# A nanobody against the FKBP-type domain of trigger factor

A loop tyrosine, flanked by an aspartate and a leucine, stands out in this aromatic-rich site on the FKBP-type PPIase domain of trigger factor from Leptospira borgpetersenii serovar Hardjo-bovis.

Target sequence: GDIIDMEYTVCEKGQEPKNASNTSNDYHLGHENNLKGFDENLYGLGVGDRKEFSHTFPEDYLQNEVAGKTFEYSVTIKALYVNILP

Starting nanobody: QVQLQESGGGLVQPGGSLRLSCIASGRTDSINYMGWFRQVPGKERTFVSGINWNGGSTYYVNSVKGRFTISRDRAKNTVYLQMNSLKPEDTAVYYCAATENPYLQQYWGQGTQVTVSS

Predicted complex (target, then binder):
Amino acid sequence: GDIIDMEYTVCEKGQEPKNASNTSNDYHLGHENNLKGFDENLYGLGVGDRKEFSHTFPEDYLQNEVAGKTFEYSVTIKALYVNILP
Amino acid sequence: QVQLQESGGGLVQPGGSLRLSCIASGRTDSINYMGWFRQVPGKERTFVSGINWNGGSTYYVNSVKGRFTISRDRAKNTVYLQMNSLKPEDTAVYYCAATENPYLQQYWGQGTQVTVSS
């Protein structure tokens, strides 16, 4: 799958988003370690696109304060790398 | 990406001890939590213990408090689970887990079998 750099903000459902952002570089779309259902929100986006969506974390997530809860994301695609084999 | 490799599982009698290790490799500079889950065949994987990588705070499921101790060696990118006073109900496959970047993907190891039986 494709590889992206993205910025994102996240807040628990019902909370007001803050201006703080997080960065994920070298994010591999479709990787089996990615949260189930998460990457479906990112397919089809190009550099500069922004998308808002909700995601519910699995119960077997390591951080108990996050596990099983729903968060709201705003993601901006910063770079897109096509995975081309020789 | 982060790869996790567990070791230290085995067969032990009730009351015995085992020490599990999990080494993280790859892009480890953004790891913020590591820990352990366990799974009995036919059941969902359940939380055992976790550690905040930078701050060192530890967390345990109630059934293992006082018996299990999680620790880490940041220089070796390794988390440990010291399991004492083992009981037959501790029998499971133990999985190492790690998170990087807040609220994003979680990585899993391959699992190591712990069997507590006389």

That residue, target Tyr61, meets Thr99, Leu104 and Gln106 in the starting binder's CDR3. Numbering runs sequentially along each chain rather than by an antibody scheme. All structures and binding effects described here are computed, and none is measured. Each variant is made from and compared with the incumbent, the best design so far.

## 1. Arg27→Ser/Gln106→Met

Arg27→Ser/Gln106→Met ranks far worse than the starting design. In CDR1, Arg27 forms a salt bridge with target Asp26 and a hydrogen bond to the Asn25 backbone. In CDR3, Gln106 hydrogen-bonds to the backbone of target Asp60 and Leu62. Serine lacks the charge and methionine the amide, but the variant cannot be placed reliably, and either loss could be responsible.

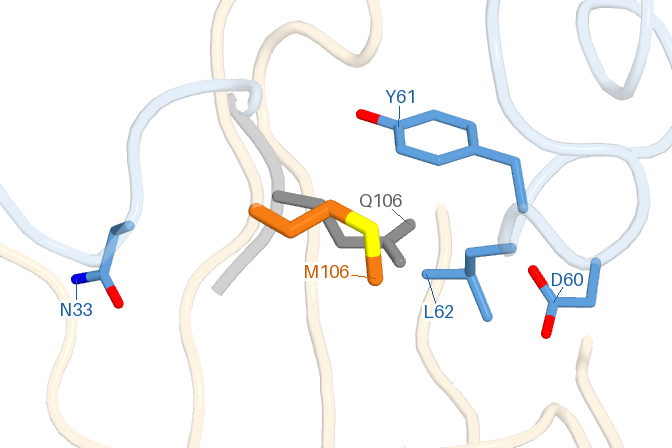
Gln106→Met, with the old side chain gray, the new one orange, and target Asn33, Asp60, Tyr61 and Leu62 blue. These views use one predicted model apiece and draw its polar contacts as dashes; the description keeps to bonds found in a majority of the models.

## 2. Asn32→Tyr/Gln106→Thr

Asn32→Tyr/Gln106→Thr is a far poorer predicted binder, with no dependable bound model. Asn32 in CDR1 only grazes target Gln63, whereas binder Gln106 lies against target Tyr61 and Leu62. Threonine is probably too short to make glutamine's hydrogen bonds, though the bulky new tyrosine may also interfere.

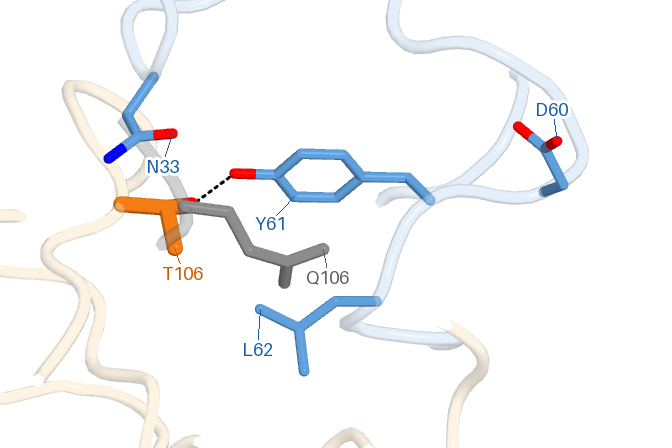
Gln106→Thr beside target Asn33, Asp60, Tyr61 and Leu62.

## 3. Arg27→Gln/Gln105→Leu

Arg27→Gln/Gln105→Leu is expected to reduce affinity sharply. The first substitution removes the charge facing target Asp26, and the second removes a CDR3 amide resting on target Tyr27. The binder's position becomes uncertain, and the two effects cannot be separated.

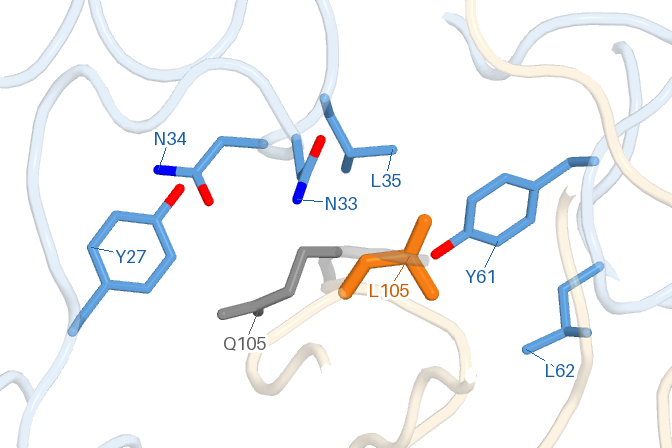
Gln105→Leu near target Tyr27, Asn33, Asn34 and Leu35.

## 4. Thr99→Leu

Thr99→Leu ranks better and becomes the incumbent. The CDR3 threonine touches target Tyr61 and Leu62 and hydrogen-bonds to Gln63. Leucine gives up that bond and lies against Tyr61 and Gln63, suggesting that a larger nonpolar surface is worth more here. Elsewhere, binder Tyr103 trades packing against target Phe57 for Tyr73, and binder Phe47 leaves target Leu62.

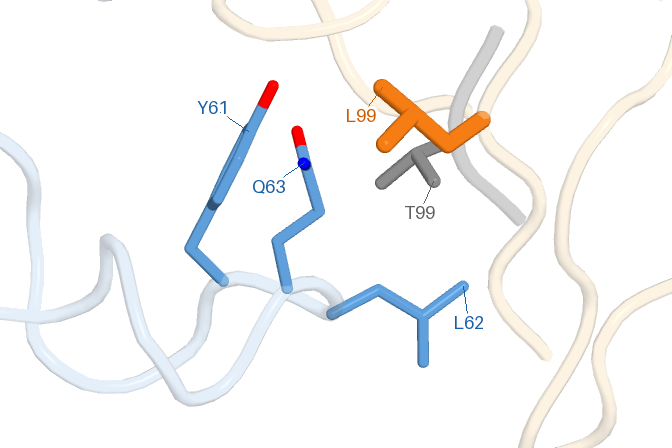
Thr99→Leu with target Tyr61, Leu62 and Gln63.

## 5. Leu104→Gly/Tyr107→Asn

With Leu104→Gly/Tyr107→Asn, the design ranks far worse. Binder Leu104 sits among target Met6, Tyr8, Tyr27 and Phe38, while Tyr107, also in CDR3, leans on target Asn33. Glycine would empty that hydrophobic pocket and loosen the loop. This is a plausible cause, but the substitutions come together and yield no trustworthy complex.

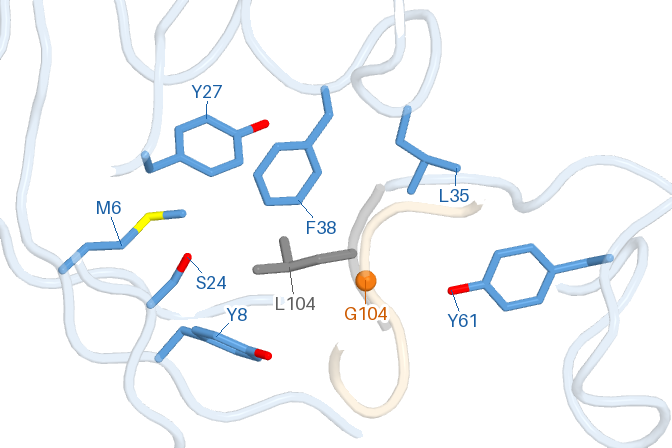
Leu104→Gly amid target Met6, Tyr8, Tyr27, Phe38 and Tyr61.

## 6. Met34→Leu

Met34→Leu ranks about level with the incumbent and is not kept. Both side chains at this CDR1 position merely brush target Leu62, so exchanging one hydrophobic residue for another seems to matter little.

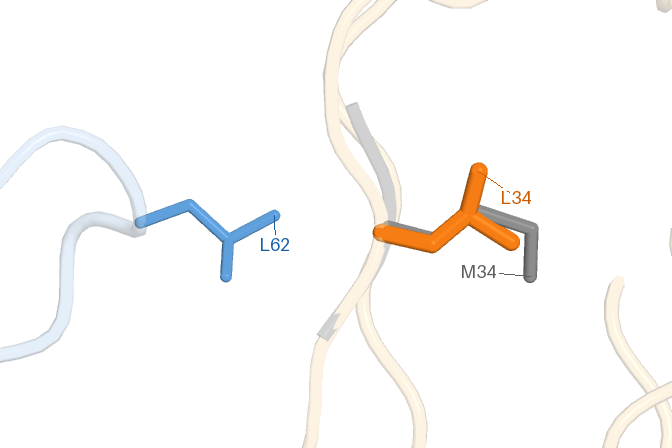
Met34→Leu next to target Leu62.

## 7. Tyr33→Asp

Tyr33→Asp is a poorer predicted binder than the incumbent. The CDR1 tyrosine rests against target Leu62 and Gln63, which the short, charged aspartate scarcely reaches. In this variant, packing appears to be lost with nothing to replace it.

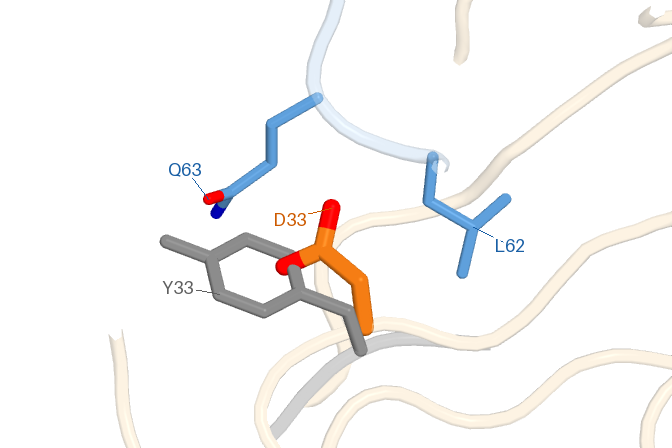
Tyr33→Asp opposite target Leu62 and Gln63.

## 8. Leu99→His

Leu99→His ranks worse. Histidine keeps leucine's contacts with target Tyr61 and Gln63 and adds Leu62, but nearby hydrogen bonds rearrange. The binder's Pro102 backbone switches from target Tyr8 to Tyr61, its Tyr103 backbone loses Tyr61, and its Asn101 picks up Tyr8. The polar ring may seat CDR3 less favorably despite the added contact.

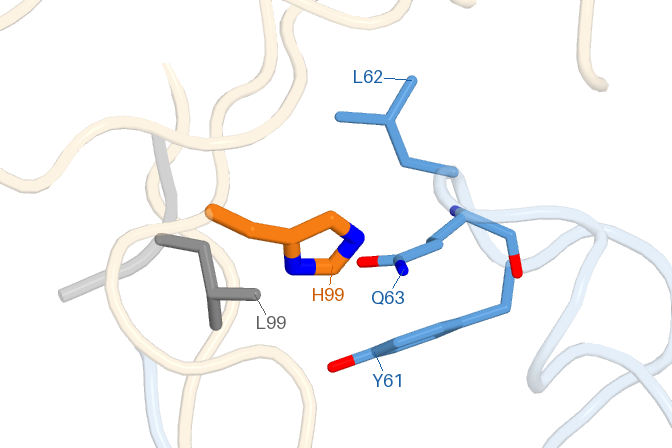
Leu99→His alongside target Tyr61, Leu62 and Gln63.

## 9. Pro102→Phe

Pro102→Phe is expected to reduce affinity greatly. This CDR3 proline hydrogen-bonds through its backbone to target Tyr8. The variant has no convincing bound arrangement, so it is only an inference that a phenyl ring crowds the spot.

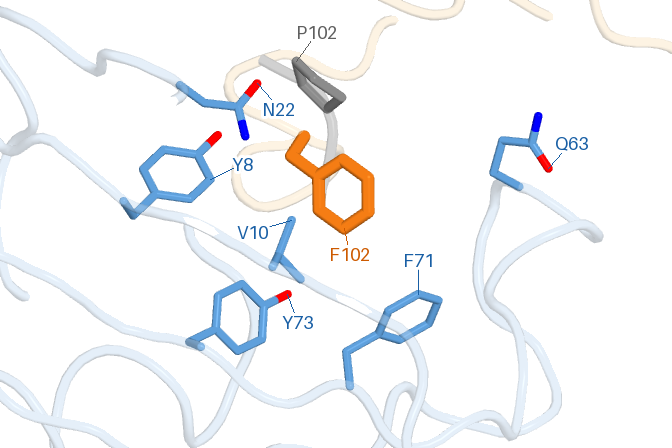
Pro102→Phe near target Tyr8, Val10, Phe71 and Tyr73.

## 10. Asn101→Ile/Tyr103→Phe

Asn101→Ile/Tyr103→Phe ranks far worse. In the incumbent's CDR3, Asn101 touches target Ser24, and Tyr103 nestles against target Val10, Val66, Phe71 and Tyr73. Both substitutions strip polar groups, which the loop may need, but the resulting model is too uncertain to show which matters.

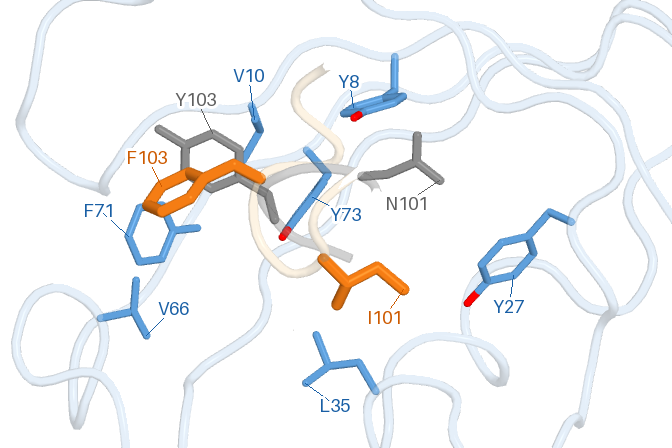
Asn101→Ile/Tyr103→Phe with target Tyr8, Val10, Tyr27, Val66, Phe71 and Tyr73.

## 11. Gln105→Ile

Gln105→Ile makes a much poorer predicted binder, whose placement is unresolved. The glutamine lies against target Tyr27 and Asn34. Isoleucine cannot hydrogen-bond through its side chain and branches close to the backbone, so it may suit this partly polar surface badly. Lost polarity could also contribute in variant 3, which has leucine here.

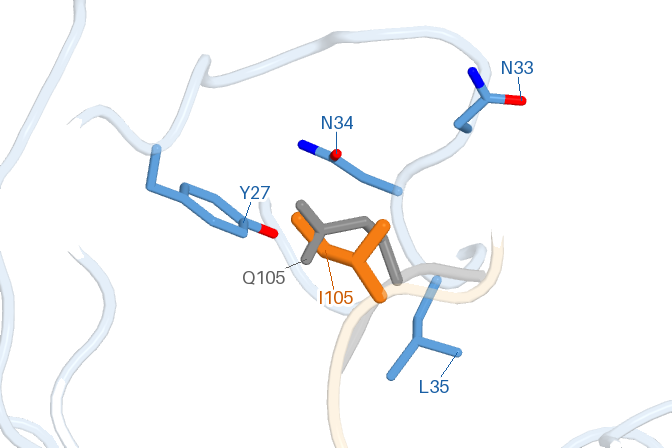
Gln105→Ile beside target Tyr27, Asn33, Asn34 and Leu35.

## 12. Leu99→His/Gln106→Phe

Leu99→His/Gln106→Phe ranks far worse and gives no reliable complex. Histidine alone causes a smaller setback in variant 8, which points to an added cost from phenylalanine. Its ring cannot reproduce glutamine's hydrogen bonds to the target backbone at Asp60 and Leu62.

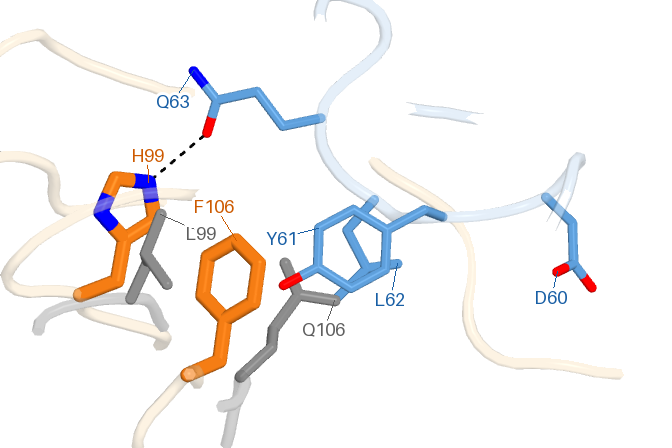
Leu99→His/Gln106→Phe along target Asp60, Tyr61, Leu62 and Gln63.

## 13. Glu100→Ala/Pro102→Ser

Glu100→Ala/Pro102→Ser is expected to enhance affinity greatly, and both substitutions join Leu99 in the incumbent. Serine keeps the backbone hydrogen bond to target Tyr8, fits against Tyr8 and Ser24, and adds a hydrogen bond to the Thr23 backbone. Binder Phe47 and Leu99 now reach target Leu62, although a few other contacts lapse.

Neither residue at binder position 100 contacts the target consistently. Serine thus offers the more visible explanation, but removing glutamate's charge from CDR3 could also help.

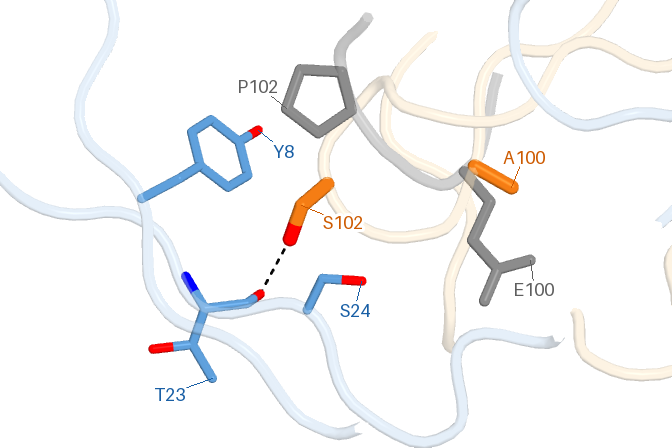
Glu100→Ala/Pro102→Ser near target Tyr8, Thr23 and Ser24, with the old binder overlaid on the new pose.

## 14. Arg27→Tyr

Arg27→Tyr ranks worse. The salt bridge to target Asp26 disappears, and tyrosine finds no lasting partner. Made alone, this substitution supports the idea that the charge pair is useful, which variants 1 and 3 leave open.

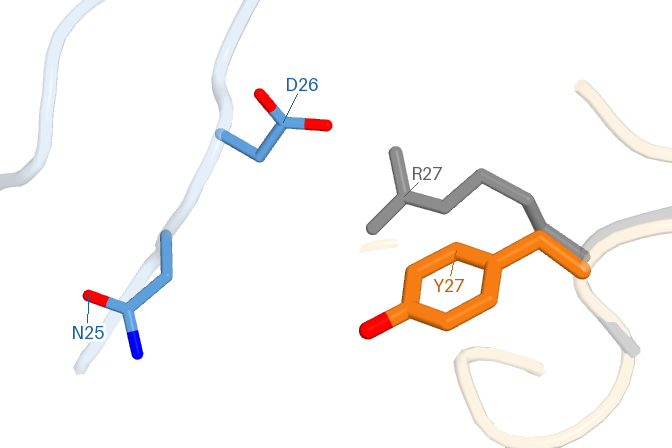
Arg27→Tyr facing target Asn25 and Asp26.

## 15. Leu104→Met

A far poorer predicted binder results from Leu104→Met. Methionine retains contact with target Tyr8 and Phe38 and the main-chain hydrogen bond with Leu35, but loses Tyr27. Binder Ser102 also loses its hydrogen bonds to target Tyr8 and Thr23 and its contact with Ser24. Leucine's branched shape seems both to fit the pocket and to position the neighboring loop.

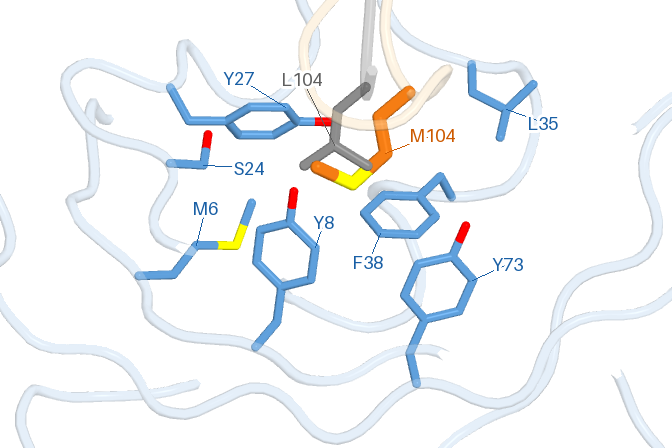
Leu104→Met among target Met6, Tyr8, Tyr27, Leu35 and Phe38.

## 16. Asp29→Phe/Tyr33→Asp

Asp29→Phe/Tyr33→Asp ranks better, and both CDR1 substitutions are carried forward. Unlike in variant 7, Asp33 replaces tyrosine's packing with a hydrogen bond to target Gln63. Tyr59 in CDR2 also meets Gln63, while binder Ala97 and Gln106 lose packing against target Leu62. Binder position 29 makes no stable contact before or after, so contacts do not explain any part that phenylalanine plays.

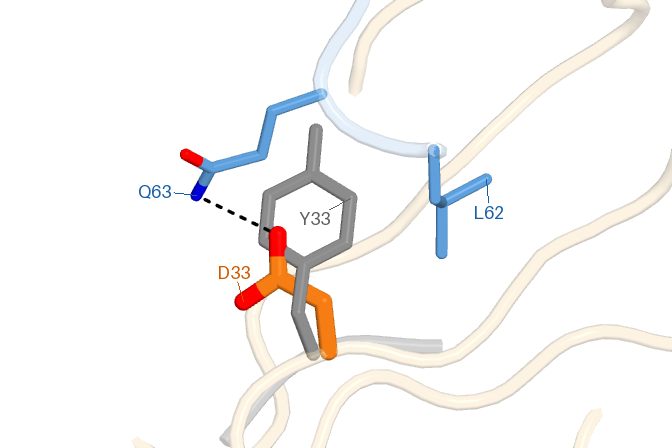
Tyr33→Asp with target Leu62 and Gln63.

## 17. Asp33→Tyr

The reversion Asp33→Tyr is expected to reduce affinity. Tyrosine again covers target Leu62 and Gln63, and binder Ala97 and Gln106 regain Leu62, but Gln63 loses both the hydrogen bond and its contact with binder Tyr59. Aspartate itself is therefore preferred in this background. The contrast with variant 7 suggests a dependence on one or more of binder Phe29, Ala100 and Ser102.

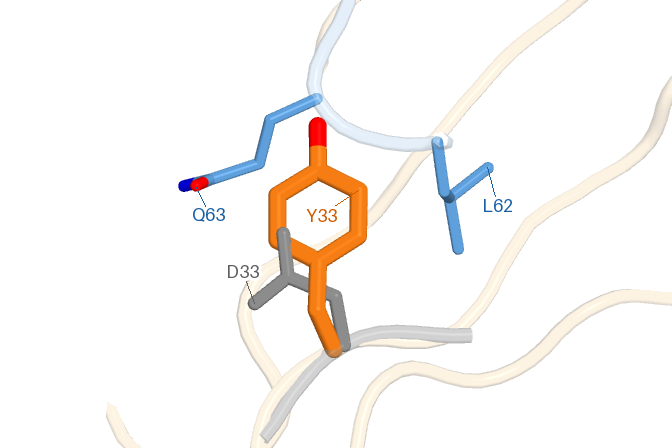
Asp33→Tyr beside target Leu62 and Gln63.

## 18. Ser102→Met/Tyr103→Leu

Ser102→Met/Tyr103→Leu ranks far worse. The binder's backbone still bonds to target Tyr8 and Tyr61. Methionine touches target Asn22 and Ser24 but forfeits serine's bond to Thr23, and leucine loses tyrosine's contact with target Gln63. Binder Asn101 also releases the backbone of target Asn25. The lost hydrogen bonds may explain the drop, though neither substitution is isolated.

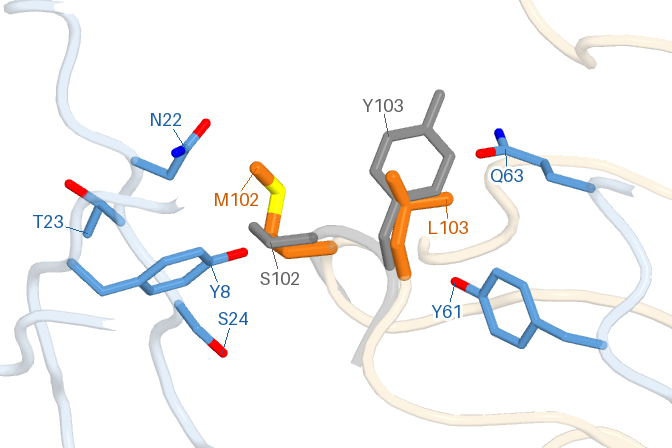
Ser102→Met/Tyr103→Leu near target Tyr8, Asn22, Thr23, Ser24, Tyr61 and Gln63.

## The final design and what the target wants

Variant 16 is the best overall. It carries Asp29→Phe/Tyr33→Asp/Thr99→Leu/Glu100→Ala/Pro102→Ser, ranks far better than the start and has a confidently modelled interface.

Final sequence: QVQLQESGGGLVQPGGSLRLSCIASGRTFSINDMGWFRQVPGKERTFVSGINWNGGSTYYVNSVKGRFTISRDRAKNTVYLQMNSLKPEDTAVYYCAALANSYLQQYWGQGTQVTVSS

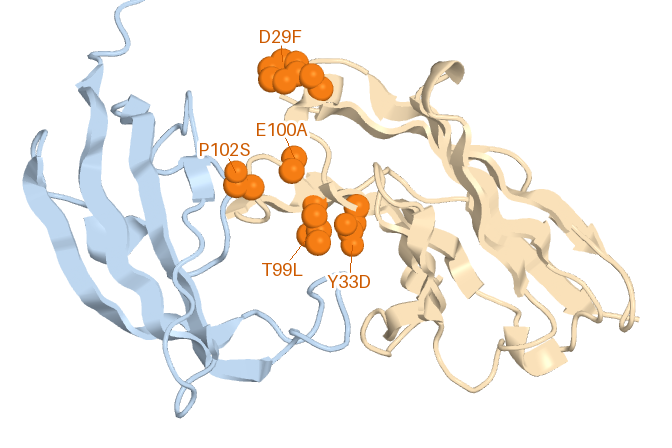
The final complex, with the target pale blue, the binder pale orange and side chains that differ from the start as orange spheres.

The predictions favor an interface carried by CDR3, with leucines at two sites. Binder Leu104 fills the pocket of target Tyr8, Tyr27 and Phe38, and binder Leu99 covers target Tyr61, Leu62 and Gln63. Around them, the favored residues are mostly polar: a small hydrogen-bonding serine at 102, tested together with Ala100, and glutamines at 105 and 106 that bond to target Asn34 and to the backbone of Asp60 and Leu62, respectively. Binder Asn101, Tyr103 and Tyr107 also make contact, though none is tested alone.

Outside CDR3, the models favor a positive Arg27 opposite target Asp26 and, in the final background, Asp33 bonding to target Gln63. The framework aromatics Phe37, Phe47 and Trp108, never varied, lie along the target loop from Asp60 to Asn64.

The predictions argue against bulk at binder position 102, histidine at 99, loss of the charge at 27 and hydrophobic replacements for the CDR3 amides. At 104, hydrophobicity alone appears insufficient, since even methionine is strongly disfavored.